# Tuning a nanobody against the ribosomal silencing factor RsfS

How does a binder grip a surface where greasy side chains lie right beside acidic ones? The site on RsfS, here from Gammaproteobacteria, combines both, so a nanobody must cover hydrophobic groups without stranding charges. Every structure and binding effect below was computed, not measured.

Target sequence: MTKLLTAAELKDLALASIEELKAQDITVLDVRGKASFTDFMIVASGTSDRHLKAMSNQIHIDAKAAGNPPLSTEGEDTRNWILVDLGDVIVHLMRPEVREMYEIEKLWRIGGNMRTSNHSA

Starting nanobody: EVQLVESGGGLVQAGGSLGLSCSASGLGDGFNILGWYRQAPGKQREFVARINRGGGAEYADTVKGRFTISRDNAKNTVYLQMNSLKPEDTAVYYCSSWEALLNEYWGQGTLVTVSS

The two are predicted to dock like this:
């Protein structure tokens, strides 16, 4: 794949997109060496389902304009968790109560990883 | 618990085509990414292709234009169509899955040998 942006540049672009719309409690997770499918995850909270959707749409607009349109956007119908897959970056946009329930960033913090979940039995 | 079973590997002449499939049992209803990786003898495992639930795909530069990844969500099966095969494509091909929340799983691998 020929990429216009590095993974770090794409991460910064996605951050800028959600910061413009005042995303709350932004956490950036570097999963290089910890996950095989992406380089960075961004987790951010929104104040309403409409806020989550607006942030997702802004990422889509900005990433497309930069030559890296999202591979998919999933979960818009849930109203509480939207995932934007940009390839090298995956963005989780969540209501605070959903984010607390799943504790997704705890599992990807320094020292945490998915190696124990790679066991097939 | 996700279990992945690859099939379709074999011996093929350079320039030929081969289709791989991977049955993924136990996938949940949430977000997931299915992928193919390969490892040649004495080399590190390398990315080949991945596809998200919505059909968005990425490819390694070395296979772009020759390989196509696809998935059938109803059957929880991912496919890799390999065309214009070269001897350097010889490797064990592994199916992988990642569920958005926590878990990455790997199959046992299927051998593809491309003879010149």
């Amino acid at each position: 794949m020929t990429k216009l942006l590095t993974a770090a540049e794409l991460k910064d672009l996605a951050l800028a997109s959600i910061e413009e719309l005042k995303a709350q409690d932004i956490t950036v997770l570097d999963v290089r060496g910890k996950a095989s499918f992406t380089d960075f995850m961004i987790v951010a909270s929104g104040t309403s389902d409409r806020h989550l959707k607006a942030m997702s749409n802004q990422i889509h607009i900005d990433a497309k304009a930069a030559g890296n349109p999202p591979l998919s956007t999933e979960g818009e119908d849930t109203r509480n968790w939207i995932l934007v897959d940009l390839g090298d970056v995956i963005v989780h946009l969540m209501r605070p109560e959903v984010r607390e329930m799943y504790e997704i960033e705890k599992l990807w913090r320094i020292g945490g990883n998915m190696r124990t979940s790679n066991h097939s039995a | 618990e996700v279990q992945l079973v690859e099939s379709g590997g074999g011996l093929v002449q350079a320039g030929g085509s081969l289709g791989l499939s991977c049955s993924a049992s136990g996938l949940g209803d949430g977000f997931n990414i299915l992928g193919w990786y390969r490892q040649a003898p004495g080399k590190q495992r390398e990315f080949v292709a991945r596809i998200n639930r919505g059909g968005g795909a990425e490819y390694a530069d070395t296979v772009k234009g020759r390989f196509t990844i696809s998935r059938d969500n109803a059957k929880n099966t991912v496919y890799l169509q390999m065309n214009s095969l070269k001897p350097e494509d010889t490797a064990v091909y592994y199916c992988s899955s990642w569920e958005a929340l926590l878990n990455e799983y790997w199959g046992q691998g299927t051998l593809v040998t491309v003879s010149s």

Both chains are numbered sequentially, without an antibody numbering scheme. At the start, the binder's I33, R50 and W98 surrounded target F37, its F31 lay against target E74 and L83, and its R50 and N52 made polar bonds to target D85. Each mutant was built on the template, meaning the best design so far, and compared with it. Mutations always refer to the binder.

## 1. A57T, A100P and L101T

Together, these mutations seemed to help predicted binding greatly. A100 in CDR3 had only grazed target L83 and I104, whereas proline rested against target W81 and H92 and hydrogen-bonded through its backbone to target W108. Its rigid ring plausibly suited these aromatics, though no mutation was tested alone. T57 and T101 kept their predecessors' contacts, while binder Y37, F47 and S96 closed around target F37. This mutant became the template.

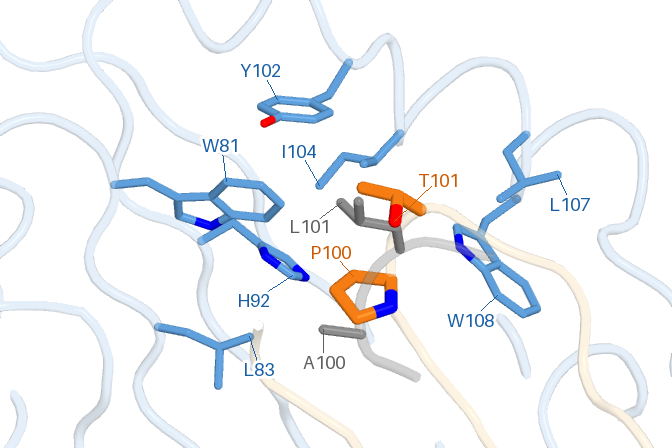
L101T and A100P near target W81, H92, Y102 and W108, with old side chains gray, new ones orange and target residues blue. The close-ups each come from a single predicted structure, whose polar contacts are dashed; the text goes by what most predictions agree on, which may be fewer bonds.

## 2. F31L and I33T

This mutant behaved as a severely compromised binder in the prediction. In CDR1, F31 had covered target E74, L83 and D85, and I33 had leaned on target F37. No reliable pose emerged, so the new contacts are unknown, but both mutations reduced hydrophobic surface. The template stayed.

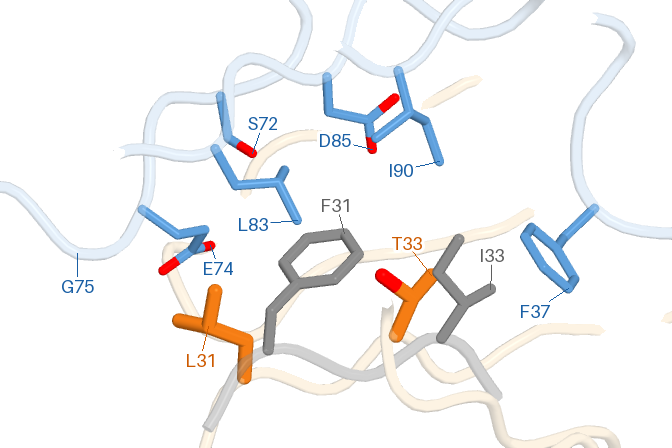
F31L and I33T near target F37, E74, L83 and D85.

## 3. F31M and G56R

With these mutations, predicted affinity fell steeply. Flexible methionine replaced the flat ring over target L83, and bulky arginine replaced a CDR2 glycine that skimmed target L71. The complex could not be modelled with confidence, and either change could have been responsible.

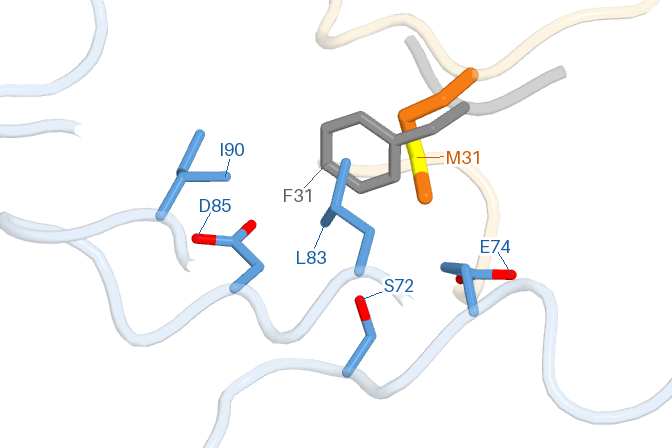
F31M, laid onto the earlier design's pose, near target E74, L83 and D85.

## 4. E99D and N103G

This CDR3 pair was a predicted improvement on the template. Position 99 only brushed target W108 before and after. N103 had touched target G112, while glycine sat lightly by target L107 and W108. The contacts do not explain the gain, although glycine may have eased the loop's turn. Both mutations were carried forward.

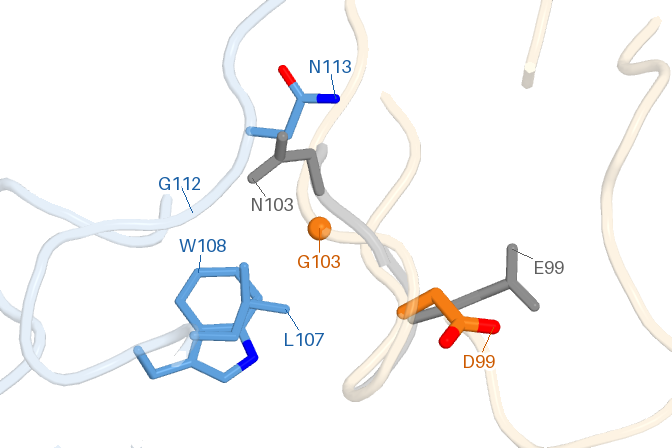
N103G and E99D near target L107, W108, G112 and N113.

## 5. G28S and R53D

The computed verdict on these changes was destabilizing for binding. Position 28 in CDR1 had no consistent target contact in either form. In CDR2, R53 had been on the fringe of target E74, and aspartate put a negative charge near that carboxylate. Repulsion was the likely cost, and the pair was dropped.

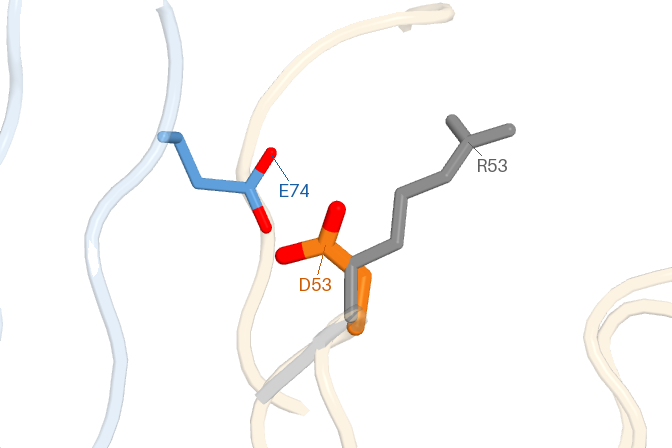
R53D beside target E74.

## 6. F31D, T101L and L102G

This trio seemed to hurt predicted binding badly, leaving no dependable pose. Aspartate put an acid where F31 had met target E74 and D85, a probable mismatch. However, the mutant also reverted T101, which lay against target W81 and Y102, and removed the L102 side chain near target L107, so the cause was not isolated.

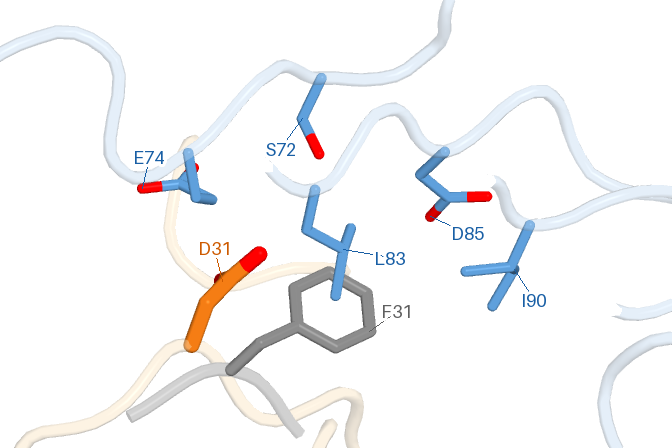
F31D near target E74, L83 and D85.

## 7. F31G and P100G

The double glycine mutant was modelled as a far weaker binder, with no trustworthy placement. It stripped away the ring covering target L83 and the ring against target W81 and H92. Lost packing and floppier loops may both have contributed.

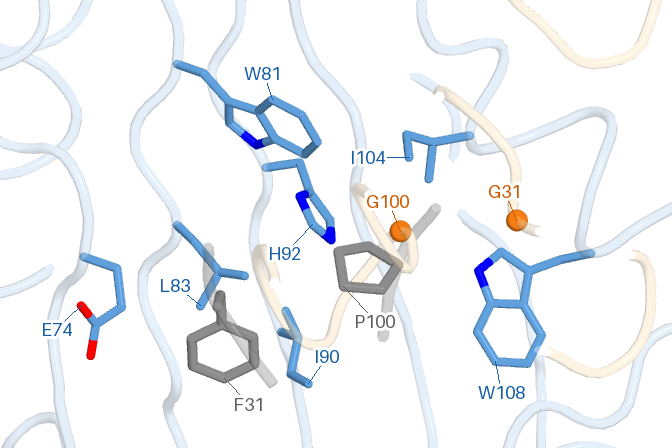
P100G and F31G near target E74, W81, L83 and H92.

## 8. T57I and G103T

Where these mutations were made, expected affinity dropped sharply. Isoleucine, like T57, hardly reached target L71. T103 met target M114, but the pose shifted, and binder Y37, F47 and S96 all lost hold of target F37. A branched residue at 103 may have redirected CDR3, and the new contacts elsewhere evidently did not compensate.

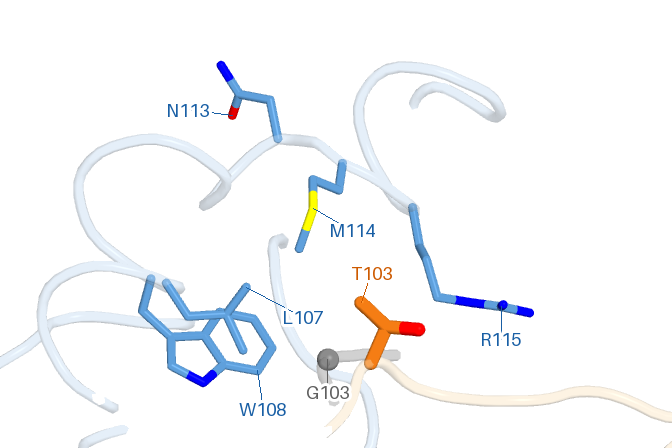
G103T near target L107, W108 and M114.

## 9. G35W, G54V and Y105T

This combination was a large predicted regression. W35 pressed against target S36 and F37, where glycine had made only slight contact, but binder Y37 lost both partners, suggesting that tryptophan crowded it out. V54 gained contact with target E74, while T105 gave up tyrosine's light touch on target R115.

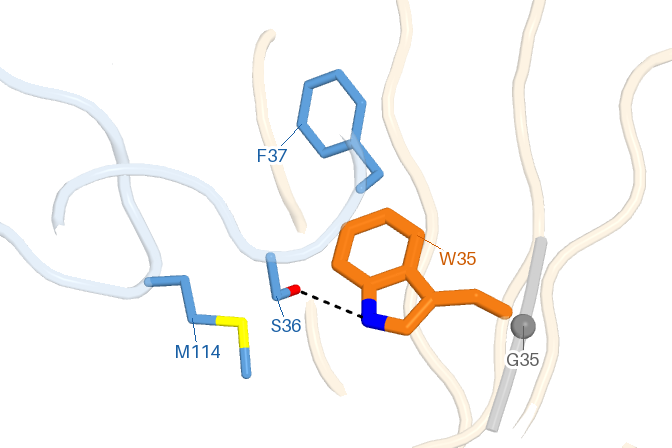
G35W near target S36, F37 and M114.

## 10. R50V and R53A

These CDR2 changes were computed to be strongly destabilizing, and no convincing pose was found. R53 had been peripheral, but R50 had formed a salt bridge with target D85, hydrogen-bonded to the backbone of target F37 and G87, and lain against F37. Valine can supply none of those polar bonds, making R50V the likelier cause.

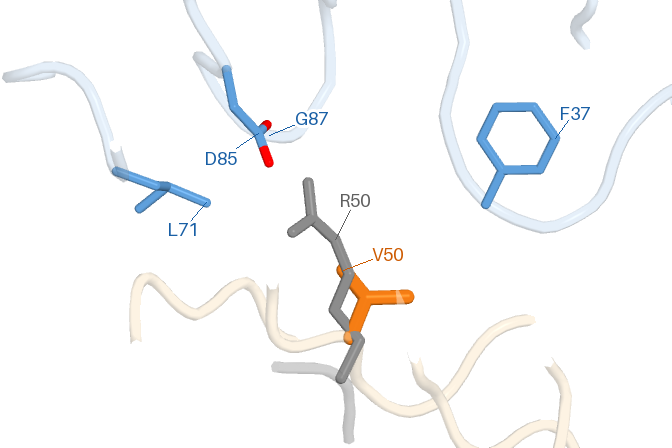
R50V near target F37, D85 and G87.

## 11. I33W and L102N

The pair appeared very harmful to predicted binding. W33 left isoleucine's partner, target F37, for target L83, D85 and I90, hydrogen-bonding to D85. N102 traded a faint contact with target L107 for a backbone hydrogen bond to target R115. Despite these and other gains, binder F31 lost target D85 and binder F47 lost target F37, so the large indole may have disturbed its neighbours.

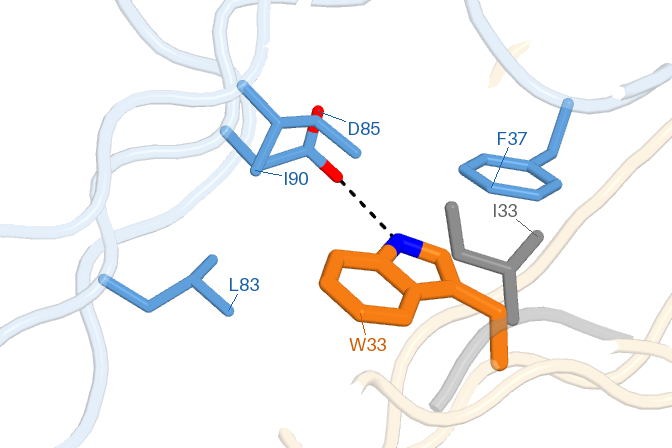
I33W among target F37, L83, D85 and I90.

## 12. G35V and Y105D

This mutant behaved as a much poorer binder in the model. Neither new residue held a target contact, so aspartate formed no salt bridge with target R115. Binder Y37 and F47 came away from target F37, and binder R50 lost its bond to that residue's backbone. As with tryptophan, a side chain at 35 may have upset the pocket.

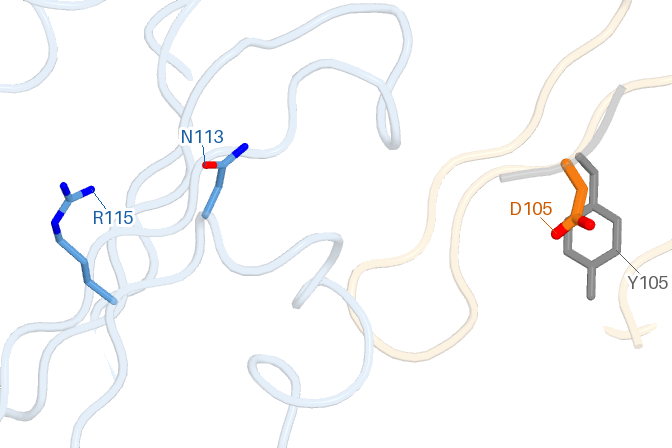
Y105D near target N113 and R115.

## 13. I33L and Y105F

With these conservative mutations, predicted affinity slipped. L33 still lay against target F37, and F105 still grazed target R115. The contacts leave the loss unexplained, though altered branching or the missing hydroxyl could have mattered.

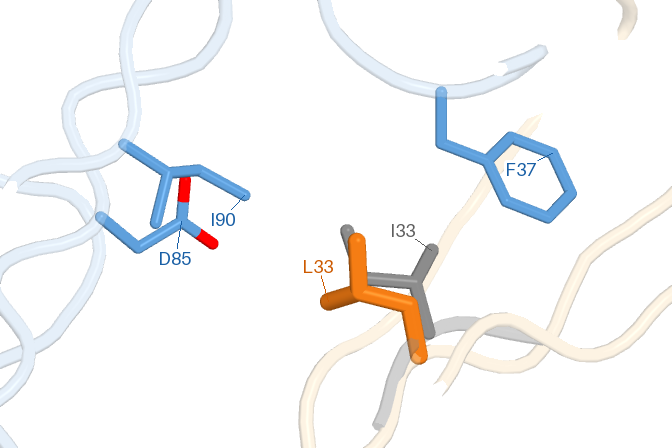
I33L near target F37, D85 and I90.

## 14. N52R, G56L and S96M

This set fell far behind the template in the prediction. N52 had hydrogen-bonded to target S72 and D85, whereas arginine made only a salt bridge with D85. L56 gained packing against target L71, but M96 lost serine's contact with target F37. Binder Y37 and F47 also released F37, and binder R50 lost its bond to the F37 backbone, which probably outweighed the gains.

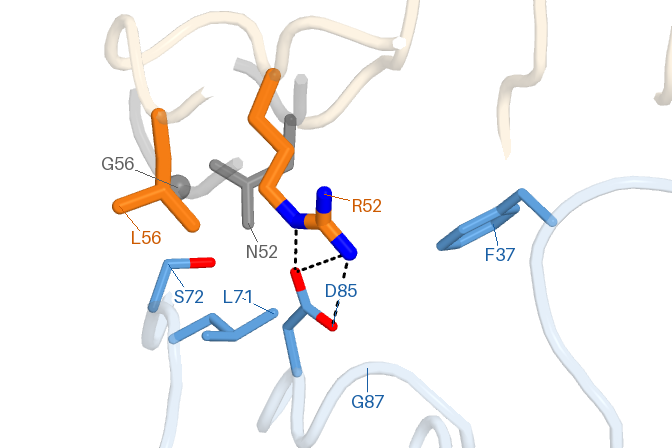
N52R and G56L near target L71, S72 and D85.

## 15. N32D and G54A

The computed verdict here was stabilizing for binding. Position 32 in CDR1 stayed clear of the target, while alanine's methyl firmed up glycine's marginal contact with target E74. Binder F31 exchanged target D85 for target G75 and W81, and binder W98 exchanged target M41 for target L83. The methyl may have improved the fit, though an indirect effect of D32 was possible. This mutant became the template.

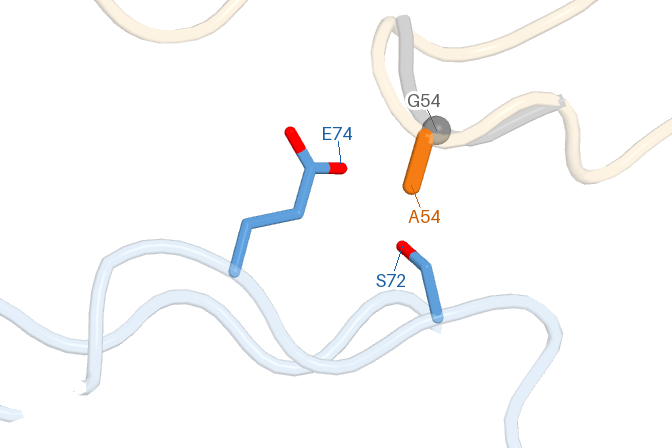
G54A near target S72 and E74.

## 16. F31V and T57N

These mutations seemed to weaken predicted binding greatly. V31 kept target E74 and L83 but fell short of target G75 and W81, which suggests it was too small. N57 remained at the margin of target L71, and binder R50 lost its hydrogen bond to the backbone of target G87. The template was retained.

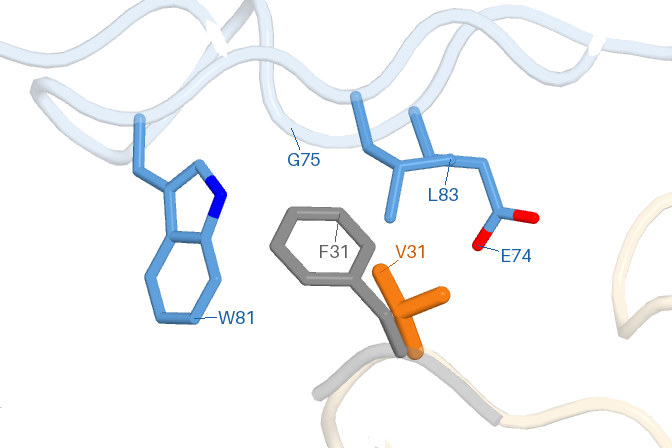
F31V near target E74, G75, W81 and L83.

## What the predictions favor on RsfS

The best design was mutant 15, carrying N32D, G54A, A57T, E99D, A100P, L101T and N103G. It had a confidently modelled interface and was predicted to bind far better than the start.

Final nanobody: EVQLVESGGGLVQAGGSLGLSCSASGLGDGFDILGWYRQAPGKQREFVARINRAGGTEYADTVKGRFTISRDNAKNTVYLQMNSLKPEDTAVYYCSSWDPTLGEYWGQGTLVTVSS

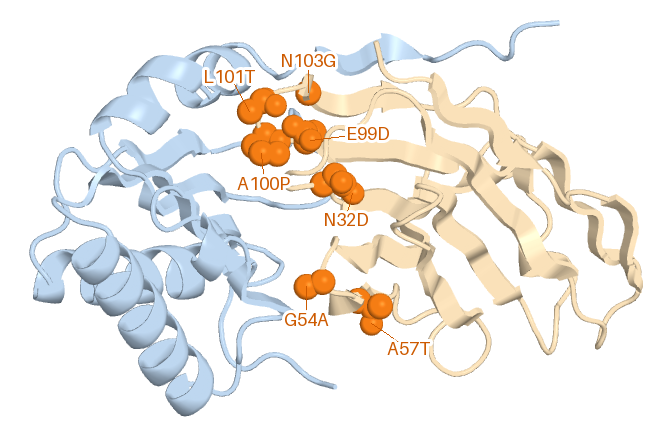
The final complex, with the target pale blue, the binder pale orange and side chains differing from the start as orange spheres.

The predictions favored a snug pocket for target F37, lined by binder I33, Y37, F47, R50, S96 and W98, with glycine left at 35. They favored phenylalanine at binder 31, spanning target E74 to W81 and L83, and arginine at 50 and asparagine at 52 to satisfy target D85. Compact binder residues also featured: alanine at 54, proline at 100 and threonine at 101 against the target's aromatics, and glycine at 103. Binder E104 and W106 added backbone pairing with the target's N113 to S117 stretch.

Because mutations came in groups, these single-position preferences remain inferences. The predictions argued against shrinking binder F31, placing an acid at binder 31 or 53 beside target E74, and adding bulk that buys new contacts while loosening the hold on target F37.